# Reading a nanobody's interface with the galactanase GanB

The starting design is a nanobody that sits against a loop-rich surface of arabinogalactan endo-beta-1,4-galactanase (GanB) from *Cellvibrio japonicus*. The structures and binding outcomes described here all come from computational prediction, with nothing measured.

Target sequence: NTGVADNTPFYVGADLSYVNEMESCGATYRDQGKKVDPFQLFADKGADLVRVRLWHNATWTKYSDLKDVSKTLKRAKNAGMKTLLDFHYSDTWTDPEKQFIPKAWAHITDTKELAKALYDYTTDTLASLDQQQLLPNLVQVGNETNIEILQAEDTLVHGIPNWQRNATLLNSGVNAVRDYSKKTGKPIQVVLHIAQPENALWWFKQAKENGVIDYDVIGLSYYPQWSEYSLPQLPDAIAELQNTYHKPVMIVETAYPWTLHNFDQAGNVLGEKAVQPEFPASPRGQLTYLLTLTQLVKSAGGMGVIYWEPAWVSTRCRTLWGKGSHWENASFFDATRKNNALPAFLFFKADYQASAQAE

Starting nanobody: EVQLVESGGGLVQPGGSLTLSCAASGFTVDHQWLAWYRQAPGKKRELVAGIYAGGKTYYMDSVKGRFTISRDNAKNSVYLQMNSLRAEDTAVYYCAREHYSRYGYDTFQHWGQGTLVTVSS

Modelled complex:
């Protein structure tokens, strides 16, 4: 723990990418029965970091474009929270199997030309936000980039990345952030984000072997349903990553259901298979999961925990997946009580103990 | 195109053994999350065994100690060794590539056509 500042922050945060859209769809958020601004609520409950996704030019929605992201960043900053900007580098969600090139770049087949487009877009985005006093504190160069970013085909990934191409593109995004930070004197931390610890252990080895080394934070999605690492085993993976690459690990996505009941026509992603034996699908179980996870991450020397979309509540609006929310049973708001705040909010202010772990 | 082709099923006496194979094409099995499922007549498809990307394996309770899942990267294949077979193991067995997705709309598994295992005296 002596290789970094003694007061390196430990983040407890939330991805709030859906809030503007949910409010435009009529959603209200409540605490103790009273309507509240959700950004102020998260801050008041102790959240210190807001993550927000950015799509390149998703013509099928009005949200997660630069205008919507700027509004989210402004709301987060006004409430006193730091921000993490999550570049998807796509016109839609990216995940371990989908990393589709934005339509505007679909004609670019040369890797150097594609790297330039990525660099310029990243730089222009940061410059635009900076002009608004909204420069993020952290930037993800890609989202769940388990295979390759900027895949040329709209098909399933074929398994083995072309690492010469992948490294060129990743380093282009990293360099855009580094160059902007140097030019302006404004610090920005760079995050590389992989879904699930077992995949990160493999991916970061490949990245290092191919010259992707100039980043600050290893970002992980951790959902126990989909990980080979149980919650008690997670510290082992965190320690291995940190010891091998000398970069702190942050959990940038996690979630847990507070109920298995579905409150709308949209099926919930986290069902019975998401439930762990120690944590029932209840408001107390959701909180206890988060307290346990966050304590384990802090004890392992990790950098923080971000909850994914705790404000994605049921509304009459449609997403790509239909009418309603696929996540209301994992939100921090009780659908049976007009979106009144759930006990899970207590995870932000809990007193997590650092460990003097001997390595 | 992603394809999974199961083989090795057949008729076997109780207490016997079978090895099921799943040949993959269109992707490499190395560092992939793969599983075997089964479906008995009139019942829902159920998980039997899986192997995570990092190599850790897991099994349904009724097959623990009797079945073993493994992968062979050189042959791009996944295996299910089934020992001490019982009548209740009779089912069509399917190889599947598991998918991670929290977006709902993209959750699907690639399945093979299945191979029939019949355990009968």

Residues are numbered sequentially along each chain, without an antibody numbering scheme.

The binder's CDR3 reaches into an acidic, aromatic pocket. Its Arg102 forms salt bridges with target Glu144 and Glu253, while its Tyr100, Tyr103 and Tyr105 lie against nearby target rings. Binder Arg97 and His99 both engage target Glu97.

In CDR2, Tyr52, Gly54 and Lys56 gather around target Glu228. In CDR1, His31 meets target Asn199 and Trp202, and binder Trp33 rests against target Trp226.

Each mutant is made from the best design so far and compared with it.

## 1. Ala53Ser

Ala53Ser, in CDR2, is predicted to strengthen binding. The alanine only grazes target Asn199 and Glu228, whereas the serine forms a hydrogen bond with that asparagine. A hydroxyl adds little bulk, so it probably reaches this polar partner without crowding the loop. The edit is carried forward.

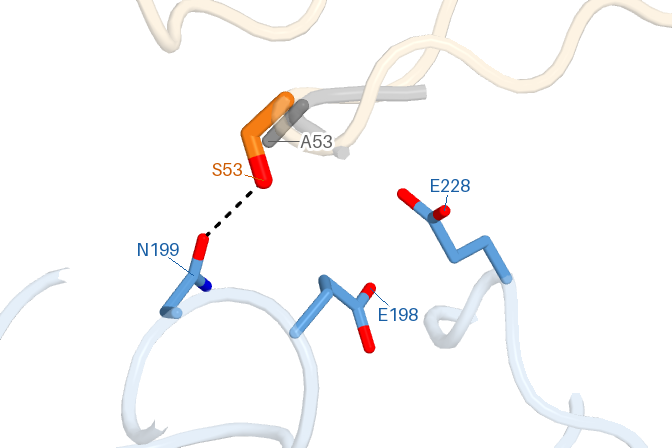
Ala53Ser near target Glu198, Asn199 and Glu228, with the old side chain in gray, the new one in orange and target residues in blue. Each close-up shows one of several predicted models, with close polar atoms joined by dashes; the text counts only contacts that most of the models share.

## 2. Arg102Gln

Arg102Gln, in CDR3, is expected to hurt binding badly. The arginine pairs with target Glu144 and Glu253 while lying among target Tyr223, Trp226, Trp308 and Trp327. Glutamine is shorter and neutral, so it cannot form those salt bridges. That is a likely cause, although the mutant cannot be placed reliably on the target. Arg102 stays.

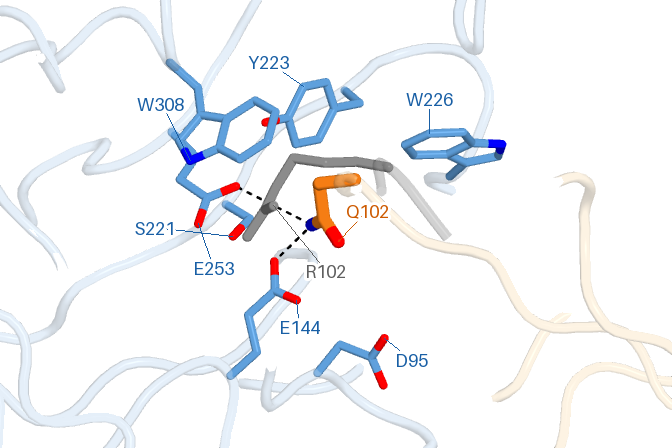
Arg102Gln among target residues including Glu144, Tyr223, Trp226, Glu253 and Trp308.

## 3. His31Ile

With His31Ile in CDR1, the nanobody is expected to be a much weaker binder. In the best design so far, the histidine both leans against target Trp202 and hydrogen-bonds to it. Isoleucine has neither a flat ring nor a polar group, which may make it a poor partner here. The mutant's position is too uncertain to read new contacts from, and His31 is retained.

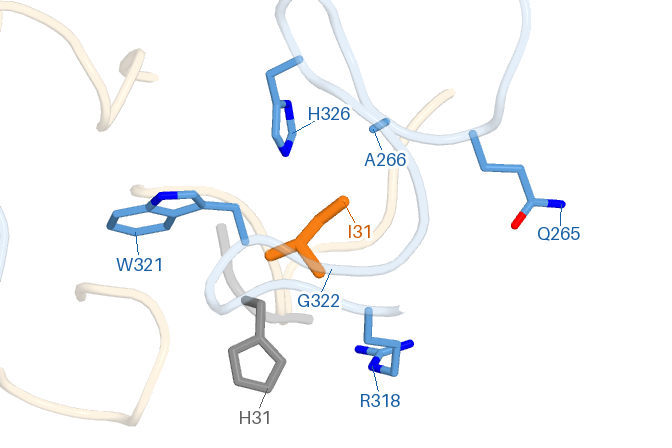
His31Ile, with the old binder overlaid on the new pose, near target residues including Gln265, Arg318, Trp321 and His326.

## 4. His31Gln

His31Gln, at the same CDR1 site, is predicted to weaken binding greatly. Glutamine can donate and accept hydrogen bonds much as histidine can, yet no dependable binding arrangement emerges. Polarity alone therefore seems insufficient. Together with the isoleucine result, this suggests that the compact ring matters for the fit against target Trp202. The edit is dropped.

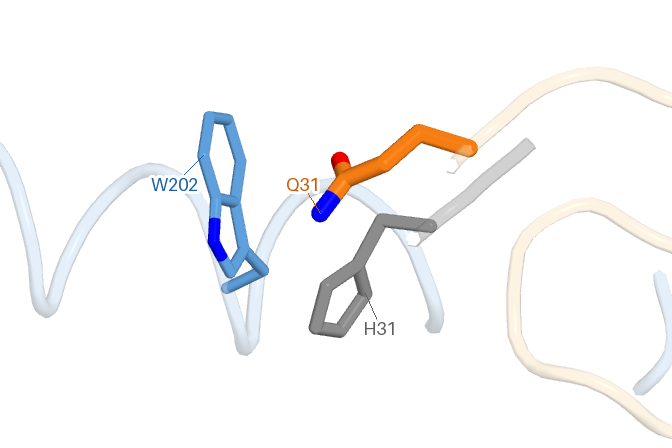
His31Gln beside target Trp202.

## 5. Tyr52His

The CDR2 edit Tyr52His is expected to hurt binding severely. The tyrosine lies along target Ser227 and Glu228, on the loop that binder Gly54 and Lys56 also hold. Histidine is smaller and more polar, and may cover this stretch less well, though the mutant has no trustworthy placement to confirm that. Tyr52 remains.

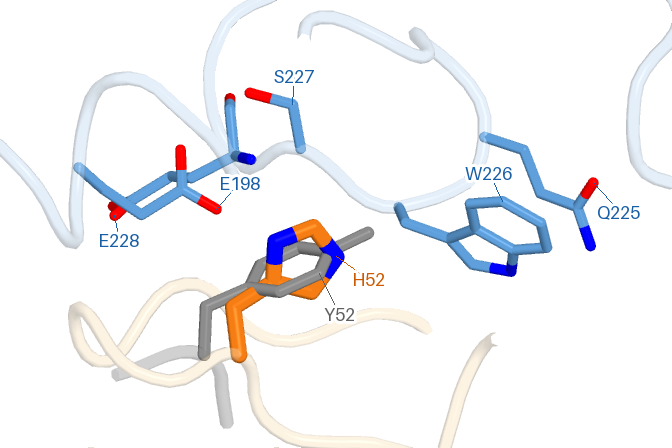
Tyr52His with target Glu198 and the stretch from Gln225 to Glu228.

## 6. Arg102Tyr

Arg102Tyr, in CDR3, is predicted to weaken binding sharply. Tyrosine might seem suited to a pocket lined with rings, but it offers no positive charge to target Glu144 and Glu253. Its rigid ring may also be unable to follow the path of the flexible arginine. Where this mutant would sit is unresolved, and the arginine is kept.

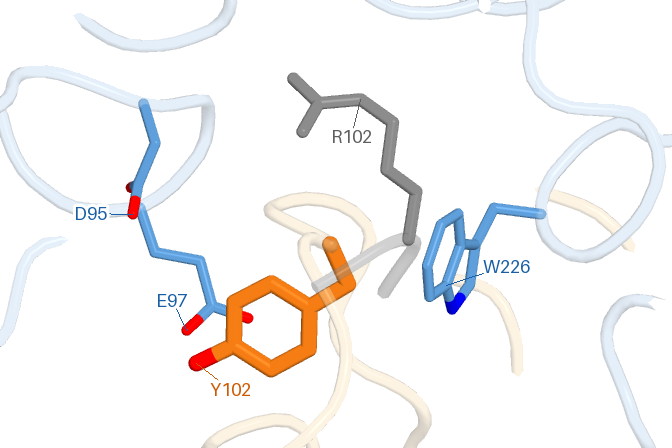
Arg102Tyr, with the old binder superimposed on the new pose, alongside target Asp95, Glu97 and Trp226.

## 7. His99Thr

His99Thr, in CDR3, is predicted to strengthen binding greatly. In the best design so far, the histidine touches target Glu97 but lacks the hydrogen bond seen in the starting model. Threonine keeps the contact and bonds to that glutamate. Nearby, binder Tyr100 gains contact with target Glu198, and binder Ser101 with target Glu97.

A small hydroxyl-bearing residue may let the loop settle more closely, so the benefit probably extends beyond the hydrogen bond itself. Thr99 joins Ser53 in the best design so far.

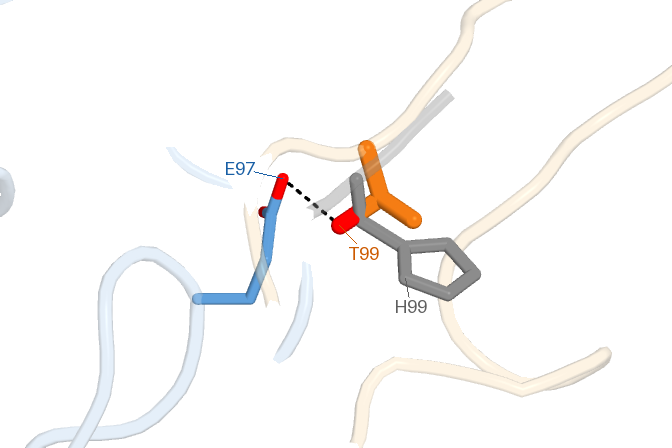
His99Thr next to target Glu97.

## 8. Phe108His

With Phe108His, late in CDR3, the nanobody is expected to be a weaker binder. Phenylalanine rests against target Glu97 and Lys98, while histidine makes no lasting contact. Binder Thr99 also loses its hydrogen bond to target Glu97, and binder Tyr100 loses its bond and packing with target Glu198. Binder Arg102 comes close to the similarly charged target Arg51.

Hydrogen bonds appear from binder His31 to target Trp202 and from binder Tyr103 to the backbone of target Thr94, but they apparently do not compensate. The larger ring may help brace CDR3. The edit is not kept.

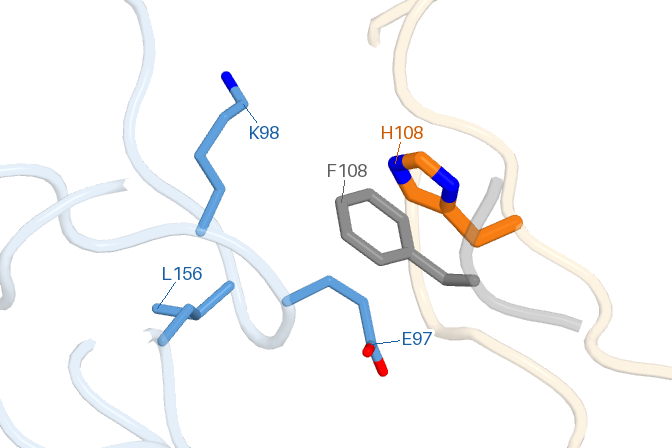
Phe108His with target Glu97, Lys98 and Leu156.

## 9. Tyr100Val

The CDR3 edit Tyr100Val is expected to hurt binding a great deal. The tyrosine now touches target Pro96, Gln196, Glu198, Asn199 and Trp226, and hydrogen-bonds to the glutamate. Valine is short and has no hydroxyl, so it probably cannot span these residues. The prediction finds no convincing position for the mutant, and Tyr100 stays.

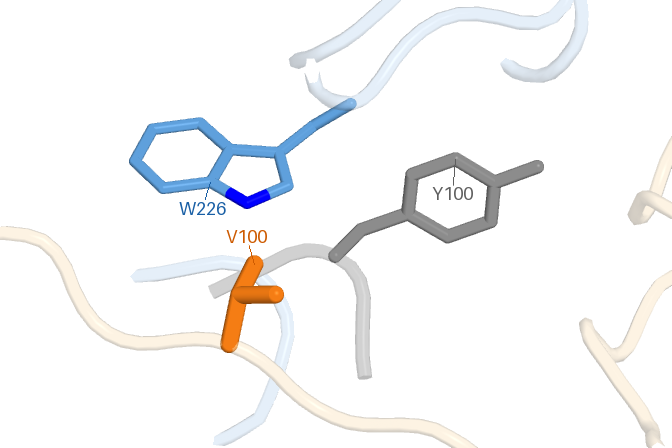
Tyr100Val near target Trp226, with the old binder laid over the new pose.

## 10. Phe108Tyr

The CDR3 edit Phe108Tyr is expected to help binding slightly. Tyrosine preserves the six-membered ring and its contacts with target Glu97 and Lys98. The added hydroxyl has no evident partner, and the only gain is a hydrogen bond elsewhere, from binder Lys56 to target Gln233. The local contacts do not explain the small improvement. Tyr108 is carried forward with Ser53 and Thr99.

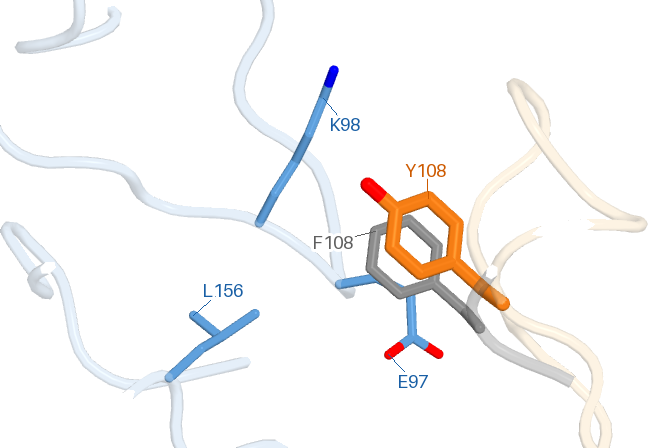
Phe108Tyr with target Glu97, Lys98 and Leu156.

## 11. Ser53Glu

Ser53Glu, in CDR2, is predicted to weaken binding by a wide margin. It replaces the small hydrogen-bond partner of target Asn199 with a longer, negative side chain near target Glu198 and Glu228. Repulsion and crowding are both plausible, but the mutant's uncertain placement leaves them impossible to separate. Ser53 is retained.

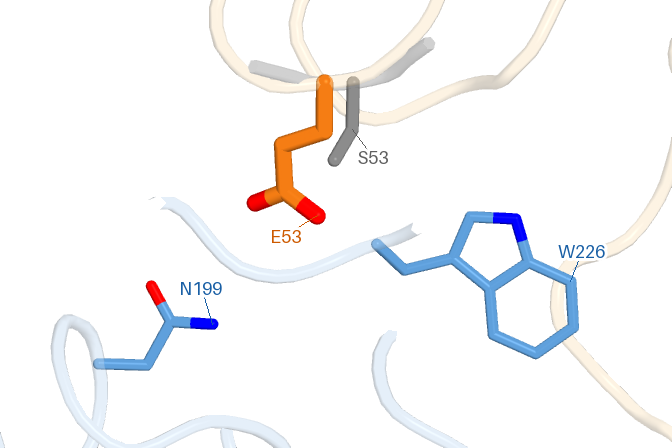
Ser53Glu, with the old binder overlaid on the new pose, beside target Asn199 and Trp226.

## 12. Lys56Ser

The CDR2 mutant Lys56Ser is expected to be a far weaker binder. Lysine lies along target Glu228 and hydrogen-bonds to its backbone and to target Gln233. Serine is probably too short to do the same, and the edit removes a positive charge beside an acidic loop. No reliable complex emerges, so Lys56 stays.

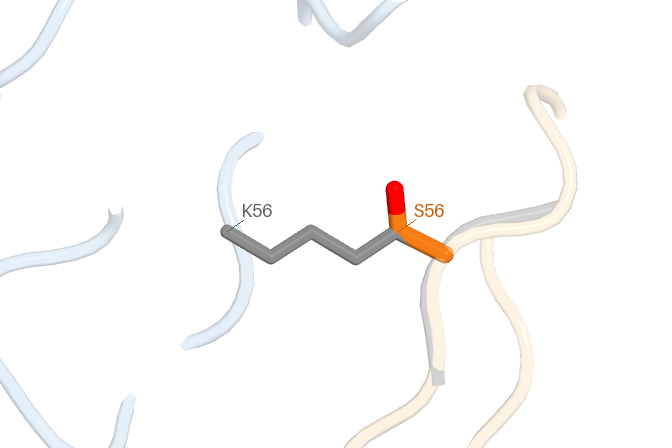
Lys56Ser, with the old binder superimposed on the new pose and no target residue near enough to draw.

## 13. Arg97Gln

Arg97Gln, at the base of CDR3, is predicted to weaken binding greatly. Binder Arg97 forms a salt bridge with target Glu97, which happens to share its number. Neutral glutamine cannot replace that pairing, and the mutant's position becomes doubtful. The charge likely helps secure the patch that binder Thr99 and Tyr108 also contact. The edit is set aside.

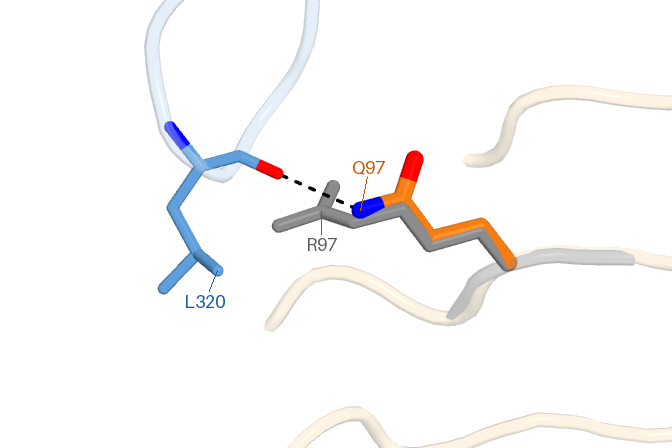
Arg97Gln near target Leu320, with the old binder laid over the new pose.

## 14. Arg102Met

Arg102Met, in CDR3, is expected to hurt binding severely. Methionine nestles against target Tyr223, Trp308 and Trp327, but lacks the arginine's salt bridges to target Glu144 and Glu253 and its hydrogen bond to target Tyr223. Binder Thr99 and Tyr100 lose their bonds to target Glu97 and Glu198, respectively, and that tyrosine also leaves target Gln196.

Binder Tyr100 bonds to target Glu144 instead, and binder Gly26 and Phe27 pick up contacts with target His158. Even so, filling the pocket with a nonpolar chain appears insufficient. Every replacement tried here removes the positive charge, which points to charge pairing as the shared loss. Arg102 is kept.

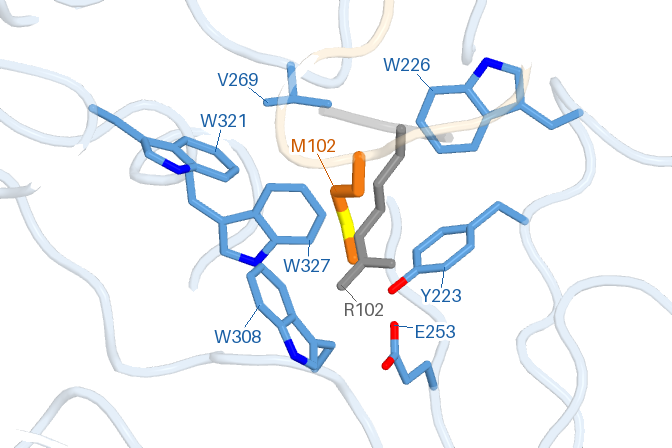
Arg102Met among target residues including Tyr223, Glu253, Trp308 and Trp327.

## The best design overall

Mutant 10, carrying Ala53Ser, His99Thr and Phe108Tyr, ranks highest. It is expected to be a much stronger binder than the starting design, and its interface is predicted with confidence.

Final nanobody: EVQLVESGGGLVQPGGSLTLSCAASGFTVDHQWLAWYRQAPGKKRELVAGIYSGGKTYYMDSVKGRFTISRDNAKNSVYLQMNSLRAEDTAVYYCARETYSRYGYDTYQHWGQGTLVTVSS

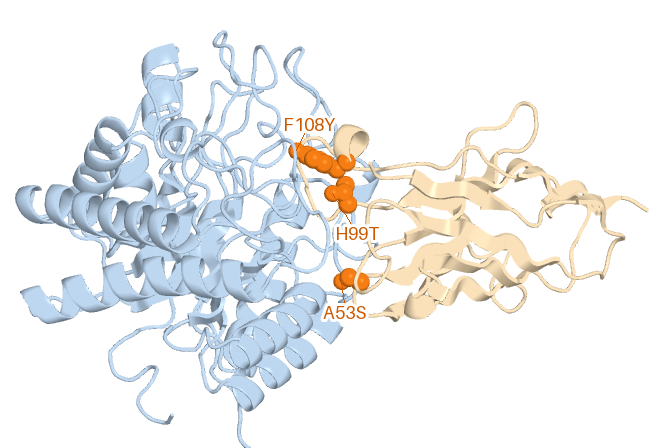
The whole final complex, with the target in pale blue, the binder in pale orange and the side chains that differ from the start as orange spheres.

## What this target wants from a binder

The predictions favor long, positive side chains facing the target's acidic residues: binder Arg102 at target Glu144 and Glu253, binder Arg97 at target Glu97, and binder Lys56 along target Glu228.

They also favor particular rings. Binder Tyr100 spans target Pro96, Glu198 and Trp226, binder Tyr52 covers target Ser227 and Glu228, and binder His31 meets target Trp202. At binder position 108, tyrosine is slightly preferred to phenylalanine, and histidine fares worse.

Small hydroxyl-bearing residues are favored at binder positions 53 and 99, with serine reaching target Asn199 and threonine reaching target Glu97.

The predictions argue against neutralizing the positive residues, shrinking or removing those rings, or putting glutamate at binder position 53 beside an already acidic surface.